User: The target is the Brassicales protein BnaA09g54690D.

Target sequence: MAFPETHLHMPIRSISLPSRIHPPSAKFQAALSQLHTCHNSSSSDSQSLQISLLNLSELYHSLHQLNHSLPTAQAEHSLDVSTTLLDSCDAARNLILNLREHLLSLQSALRRKGKSMEVQIKEYFVFRKKIKKETSKLVLGLKKLDSSETTALAVSLFRSLFTFLSTASAMKTNTCTLRFVSKLIGGGGRSSTSIMSELHNLDLVLRSDGDNSKEVKKALEILEERTEGLEAALDSLFKSLVQYRVYLLNILTTHS

Starting binder sequence: MSEKERRRRMRYLVYDTELAQRRAKRWKGEDASLEEFEEGLDELELMFDSLLNQVEKIKEKLKQ

In silico complex, binder last:
Amino acid sequence: MAFPETHLHMPIRSISLPSRIHPPSAKFQAALSQLHTCHNSSSSDSQSLQISLLNLSELYHSLHQLNHSLPTAQAEHSLDVSTTLLDSCDAARNLILNLREHLLSLQSALRRKGKSMEVQIKEYFVFRKKIKKETSKLVLGLKKLDSSETTALAVSLFRSLFTFLSTASAMKTNTCTLRFVSKLIGGGGRSSTSIMSELHNLDLVLRSDGDNSKEVKKALEILEERTEGLEAALDSLFKSLVQYRVYLLNILTTHS
Amino acid sequence: MSEKERRRRMRYLVYDTELAQRRAKRWKGEDASLEEFEEGLDELELMFDSLLNQVEKIKEKLKQ
Repeated sequence: MAFPETHLHMPIRSISLPSRIHPPSAKFQAALSQLHTCHNSSSSDSQSLQISLLNLSELYHSLHQLNHSLPTAQAEHSLDVSTTLLDSCDAARNLILNLREHLLSLQSALRRKGKSMEVQIKEYFVFRKKIKKETSKLVLGLKKLDSSETTALAVSLFRSLFTFLSTASAMKTNTCTLRFVSKLIGGGGRSSTSIMSELHNLDLVLRSDGDNSKEVKKALEILEERTEGLEAALDSLFKSLVQYRVYLLNILTTHS
Repeated sequence: MSEKERRRRMRYLVYDTELAQRRAKRWKGEDASLEEFEEGLDELELMFDSLLNQVEKIKEKLKQ
């Protein structure tokens, strides 16, 4: 990416130079501002991810409504980028849907108070390892994309989402290490909280010894709500990306 | 139409046909609410219209 080093309001580069660009809507400007603010943050929880996905959806919806013809080469490039973004959006939604199935199975096993809980925890962690493997491949694909301002925001957001889905597996520490670190930090939880996602928290309570059914139930209830929100936001983004892709295809059909 | 352009347009048709199939498969199907069903139809119509337009343009260019 070749942004100049100014702090706050860099104009969208070169692609929008002709005076034929219509003014962005207030919704477009608000979405862009929020996405830049979240992009500059050190970490994101699931609610921040959901808000960012919805704003990215609005951004692409607004791009489709900016009605100037793109040059054919620019439209072709944007089509190729949209392929990767749509594939990433589908992959993220599939991972979240599969995750929700596992959360439901854990909730059901917890209600039954039986041997099935051990089986469901085992299957859950097998799935968590699968997520880590799949998201690594998806992040590699995203790194190959061009660094236009809109694309960079989308890539950053998908990387944050895939990190959220995989982080608990990447931050393995034994129980003694966690206890020791907690004592040294003295309860400075705000910085640690921004690193510890809702999913990481579920992993920790599922691995804990002893009876922690209350903590597990609470963690599952939180994640049910949060994954539902993420799924809805991904559906909204998918629709906007499809509309944007159709707009790009129409440019190529008209200009050829 | 150059060979490079023809290959590119075929690549789009293949991908966008698959994309429409993925959308249809993710539709709740028999369990969709009326609103979800109508929304799904609107989305599929948008995608099929786009595919048809692409096919028509290619056929027009081939006649030239």

Expert: All structures and outcomes here are computational predictions, not measurements.

User: In the starting binder, R23 grazes the target's F238, and E39 forms a salt bridge with its K239. Which direction does binding move with R23H/E39D?

Expert: Predicted binding stays about level, so the start remains the reference. H23 rests against F238, while the shorter D39 loses the bridge. A small gain may offset a small loss, or neither may matter much.

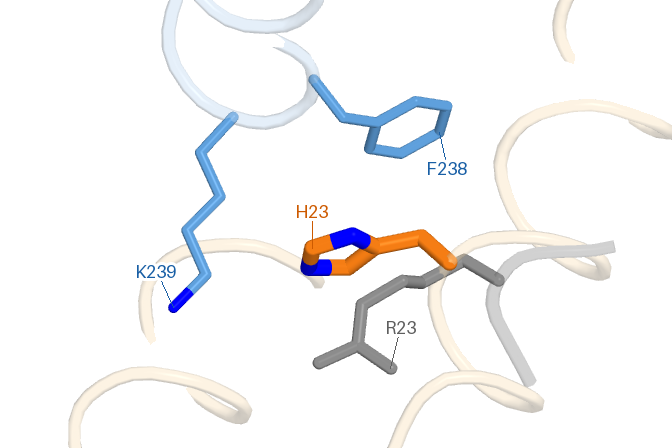
R23H near target F238 and K239, with the old side chain gray, the new one orange and target residues blue. These views use one predicted model apiece and draw its polar contacts as dashes; the text follows the consensus of the predictions, so the two can differ.

User: Binder R8 pairs with target E76, while Y15 lies against target T83, D87 and R245, hydrogen bonding to the first two. Is binding lower or higher after R8E/Y15E?

Expert: Much lower, by prediction. E8 loses contact, and E15 bonds to T83 and R245 but leaves D87. Both mutations bring negative charge toward acidic parts of the target, which probably outweighs the new salt bridge.

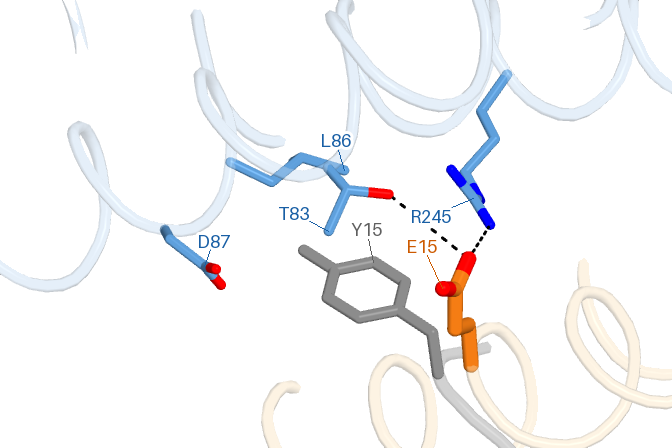
Y15E with target T83, L86, D87 and R245.

User: Binder R26 bridges to target D90 but lies against the like-charged R93. Does changing it along with R8, Y15 and R23, in R8H/Y15W/R23A/R26M, make the binder stick better?

Expert: No, predicted binding is worse. W15 adds contact with target L86, M26 touches R93, D235 and F238, and A23 still grazes F238. However, the bridges to E76 and D90 disappear, as do those from binder R11 and E39. The extra packing may not repay those lost charge pairs.

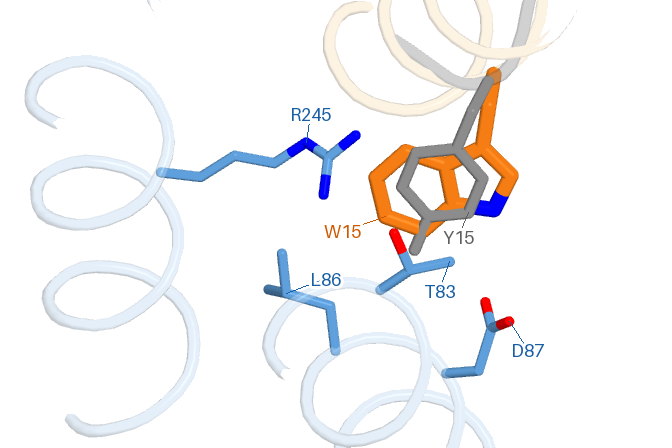
Y15W with target T83, L86, D87 and R245.

User: Binder R22 bridges to target D87 and D90, R26 shares D90, and E39 and E43 both meet target K239. Is R22E/R26Q/E39K/E43A a downgrade from the reference?

Expert: Yes, a large predicted downgrade, and the binder shifts. Q26 hydrogen bonds to target D90 and R93, but E22 puts a negative charge beside D90, and K39 and A43 let go of K239. Replacing attraction with repulsion is a likely cause, though four mutations share the result.

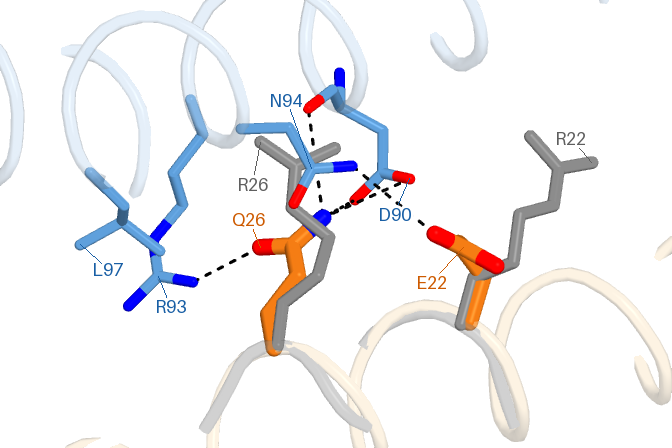
R26Q and R22E with target D90, R93, N94 and L97, the old binder overlaid on the new pose.

User: Binder E30 has no stable contact, E43 touches only target K239, Y15 bonds to target T83 and D87, and R26 pairs with target D90. Does Y15W/R26Y/E30R/E43L leave affinity intact?

Expert: Predicted affinity actually increases, and this variant becomes the reference. On the target, W15 reaches L86, Y26 lies against R93 and L97 and hydrogen bonds to E231, R30 bridges to E231, and L43 covers F238, K239 and V242. Burying more nonpolar surface and adding a charge pair plausibly both help, but no single mutation can take the credit.

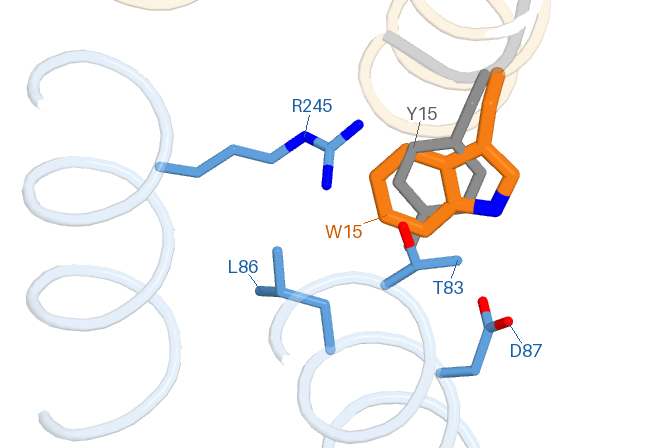
Y15W with target T83, L86, D87 and R245.

User: Binder R22 still pairs with target D87 and D90, and R30 now pairs with E231. Does R22E/R30H outperform the reference?

Expert: No, it is predicted to fall far behind. Neither new residue holds a contact. Both sites on the target are acidic, so glutamate is probably repelled at one, while the shorter, mostly neutral histidine cannot replace arginine at the other.

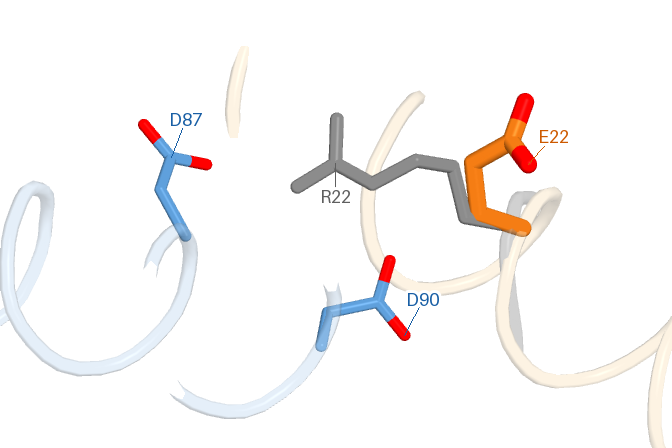
R22E with target D87 and D90.

User: Binder D16 forms a salt bridge with target R245, and K57 leans on target T253. Which way does binding move with D16S/K57G?

Expert: It stays essentially flat in the prediction, and the reference stands. S16 only brushes R245 and L249, and G57 hardly reaches T253. Both original contacts seem dispensable, a reminder that a salt bridge need not contribute much when it must compete with water.

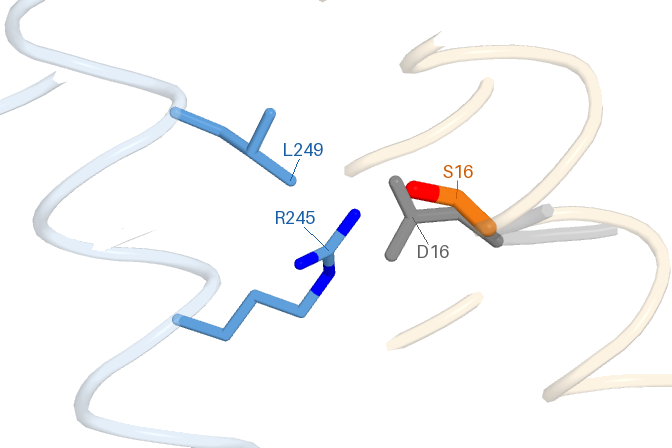
D16S with target R245 and L249.

User: Binder R23 now bridges to target D235 and touches F238, but sits near the positive R93. G29 has no lasting contact. Is binding lower or higher after R23H/G29K?

Expert: It is predicted to be higher, and both mutations join the reference. H23 keeps F238 and hydrogen bonds to R93, K29 lies against target L97, and binder Y26 switches its hydrogen bond from E231 to D235. Relieving repulsion may help, as may replacing a flexible glycine in a helix. R23H brought no gain alongside E39D, so its value may depend on its neighbors.

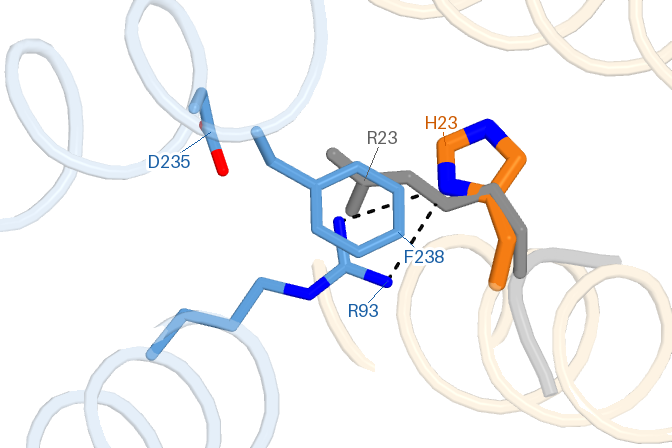
R23H with target R93, D235 and F238.

User: Binder R9 hydrogen bonds to the backbone of target L252, and R22 retains both bridges to target D87 and D90. Does R9I/R22Q make the binder stick better?

Expert: No, predicted binding stays roughly where it was, so neither mutation is kept. I9 loses contact, and Q22 only skims D90 and R93. Since a neutral residue is tolerated at 22, the R22E variants may have suffered more from negative charge, or their other mutations, than from losing these bridges.

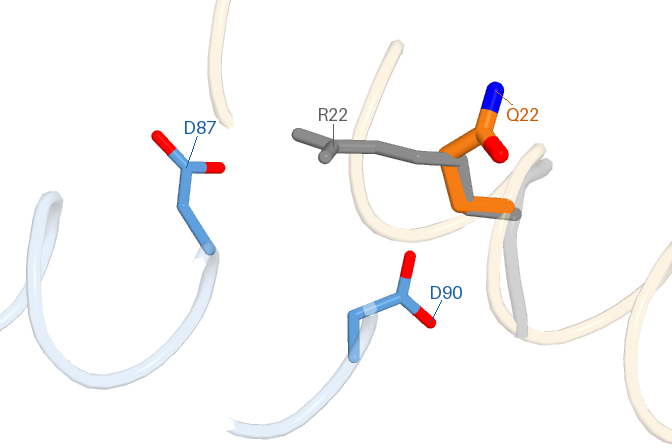
R22Q with target D87 and D90.

User: Binder W15 covers target T83, L86, D87 and R245, and R30 now bridges to both E231 and D235. L43 sits on target F238, K239 and V242, while L46 grazes V242, Q243 and V246. Is W15Y/R30E/L43E/L46M a downgrade?

Expert: Yes, a severe one by prediction. Y15 regains hydrogen bonds but loses L86, E30 makes no contact, E43 keeps only K239, and M46 settles against Q243. Three mutations undo parts of the first improvement, and the lost charge pairs and nonpolar cover probably explain the drop.

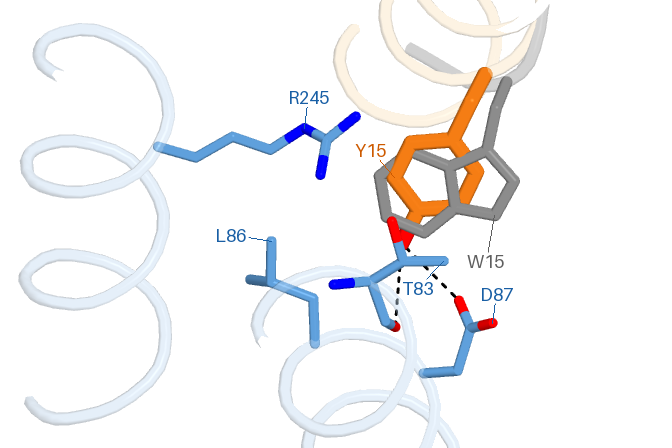
W15Y with target T83, L86, D87 and R245.

User: Binder L19 nestles against target L86 and F238, and D16 pairs with target R245. Does D16W/L19E leave affinity intact?

Expert: No, predicted affinity drops sharply, and the binder adopts a different pose. W16 lies against target L249, N250 and T253, while E19 bridges to R245 and touches L249. A charged residue probably suits the L86 and F238 patch poorly, though the bulky tryptophan could also force the move.

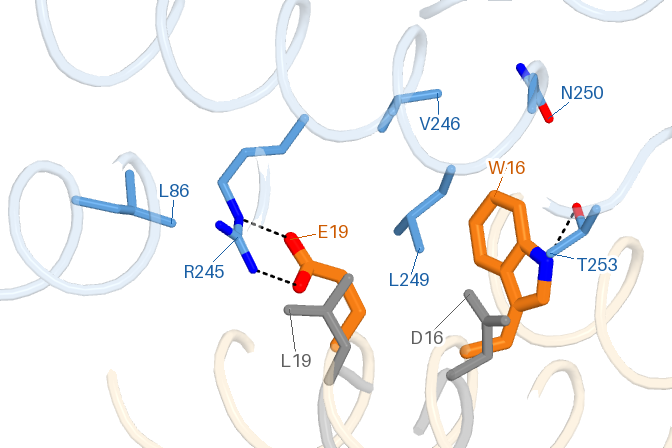
D16W and L19E with target L86, R245, V246, L249, N250 and T253, the old binder overlaid on the new pose.

User: Besides L19 on that patch, the binder has S50 against target V246. Does L19G/S50P outperform the reference?

Expert: No, its predicted binding is far weaker. G19 loses both contacts, while P50 touches target V246 and L249. Removing leucine likely leaves a gap, and glycine and proline each tend to destabilize a helix, so the binder's fold may suffer too.

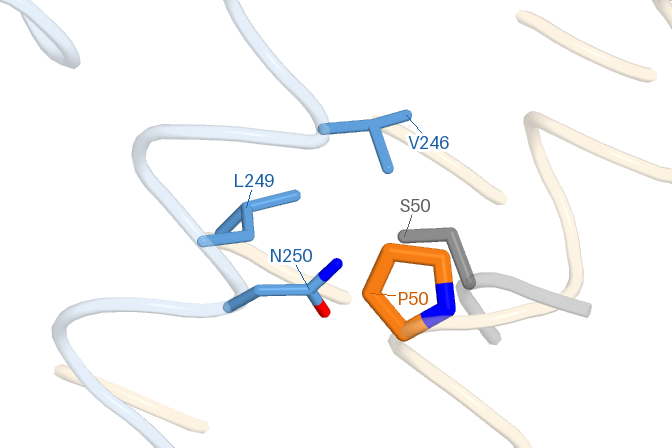
S50P with target V246, L249 and N250.

User: Binder L19 and L43 both touch target F238, from different helices. Which direction does binding move with L19K/L43F?

Expert: Downward, according to the prediction. F43 keeps leucine's contacts and adds target Q243. K19 bridges to D87 and D90 and still touches F238, but leaves L86, and binder R22 loses its bridge to D87. Lysine may simply compete with R22 while giving up useful packing, although F43 could contribute to the loss.

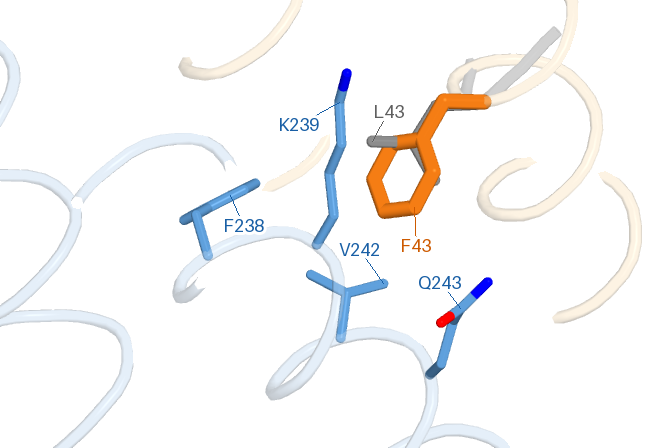
L43F with target F238, K239, V242 and Q243, the old binder overlaid on the new pose.

User: Binder H23 bonds to target R93 and rests on F238, while R30 holds target E231 and D235. Is binding lower or higher after H23R/R30G?

Expert: Lower in the model. R23 bridges to D235 but crowds the like-charged R93, and G30 touches nothing steadily. Binder Y26 also stops packing against R93 and L97. The restored bridge apparently cannot compensate for these disruptions.

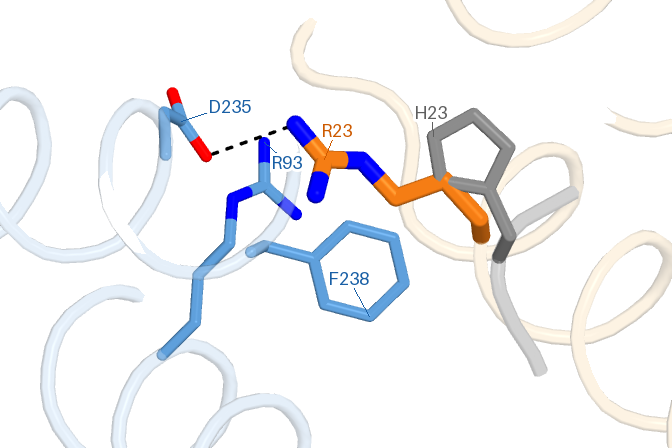
H23R with target R93, D235 and F238.

User: Binder Q64 has no stable contact, whereas D16, H23 and R30 engage target R245, R93 and the E231/D235 pair, respectively. Does D16N/H23F/R30Y/Q64K make the binder stick better?

Expert: No, predicted binding is much worse, and the pose shifts. N16 touches target L249, F23 only grazes F238, and Y30 and K64 hold nothing. Binder R8 also loses its bridge to E76. Because serine was tolerated at 16, the lost polar contacts at 23 and 30 are the likelier causes.

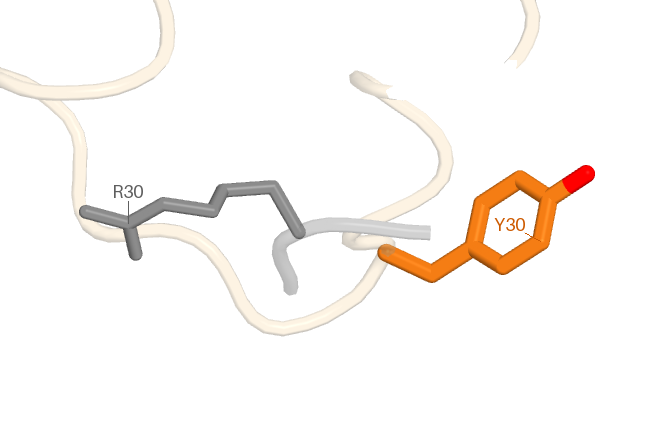
R30Y, with the old binder overlaid on the new pose.

User: Binder R8 pairs with target E76 at one end of the first helix, and R30 with E231 and D235 at the other. Is R8Q/R30L a downgrade?

Expert: Yes, the predicted loss is large, and the binder shifts. Q8 makes no lasting contact, and L30 only skims target L97 and E231. The two arginines may pin the helix in place, though their individual contributions remain unresolved.

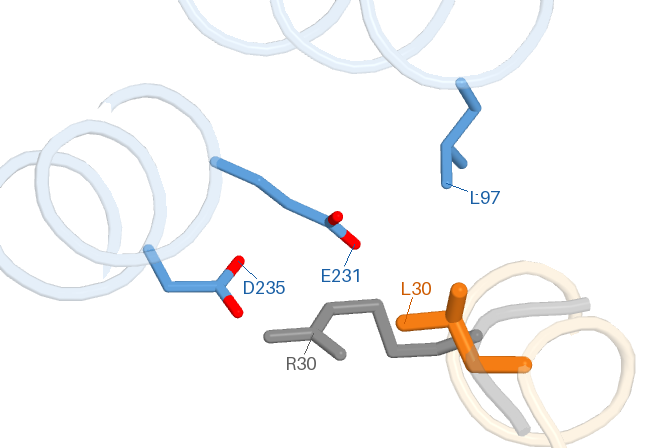
R30L with target L97, E231 and D235.

User: The reference has W15 reaching target L86, H23 bonded to R93, R30 paired with E231 and D235, and S50 on V246. Does W15Y/H23R/R30E/S50N leave affinity intact?

Expert: No, predicted affinity falls. Y15 trades L86 for hydrogen bonds, R23 again sits beside R93 while bridging to D235, E30 loses contact, and N50 stays on V246. Binder K29 picks up E231, perhaps softening the loss of R30.

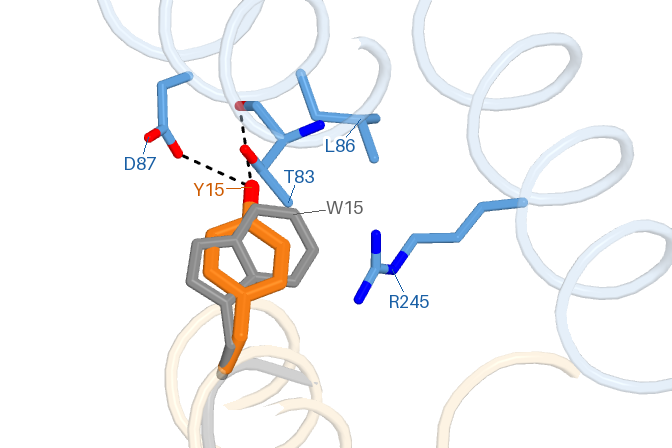
W15Y with target T83, L86, D87 and R245, the old binder overlaid on the new pose.

User: Binder W15 spans target T83, L86, D87 and R245, and K29 lies against target L97. Does W15A/K29L outperform the reference?

Expert: No, they are predicted to perform alike, and the reference stays. L29 keeps the L97 contact, so charge seems unnecessary there. A15 only brushes R245, and the contacts do not explain why that costs so little. Either tryptophan matters less than its size suggests, or L29 compensates.

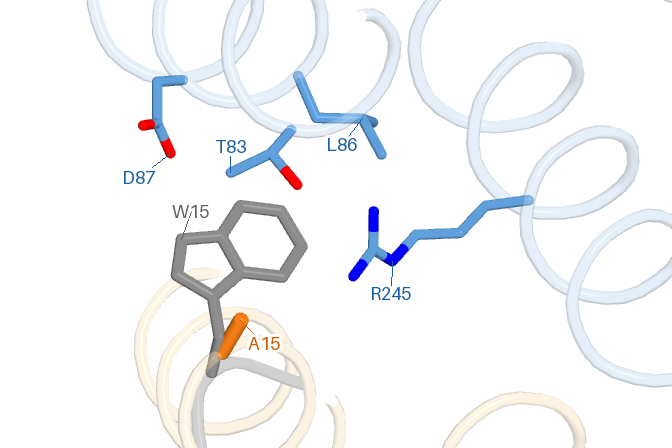
W15A with target T83, L86, D87 and R245.

User: Which design is best overall?

Expert: The Y15W/R23H/R26Y/G29K/E30R/E43L variant, which has a confidently modelled interface and is predicted to bind far better than the start.

Its sequence is: MSEKERRRRMRYLVWDTELAQRHAKYWKKRDASLEEFEEGLDLLELMFDSLLNQVEKIKEKLKQ

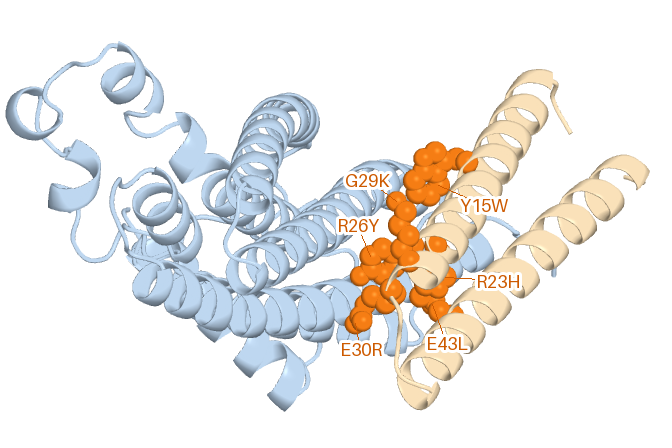
The final complex, with the target pale blue, the binder pale orange and side chains that differ from the start as orange spheres.

User: What does this target want from a binder?

Expert: The predictions favor a nonpolar center flanked by positive charges, although every position was changed in combination with others. Leucines at binder 19 and 43 cover target L86, F238 and V242, while arginines at 8 and 30 meet target E76 and the E231/D235 pair. Every variant that replaces R8, L19 or R30 fares worse.

Around target R93 and L97, the favored combination is histidine at binder 23, tyrosine at 26, and lysine or leucine at 29. Binder 22 accepts arginine or glutamine, and there appears to be room for change at 9, 15, 16 and 57.

The predictions argue against acidic residues facing target E76, D87, D90 or E231, a charged residue or glycine at binder 19, and probably arginine at 23 or proline within a helix.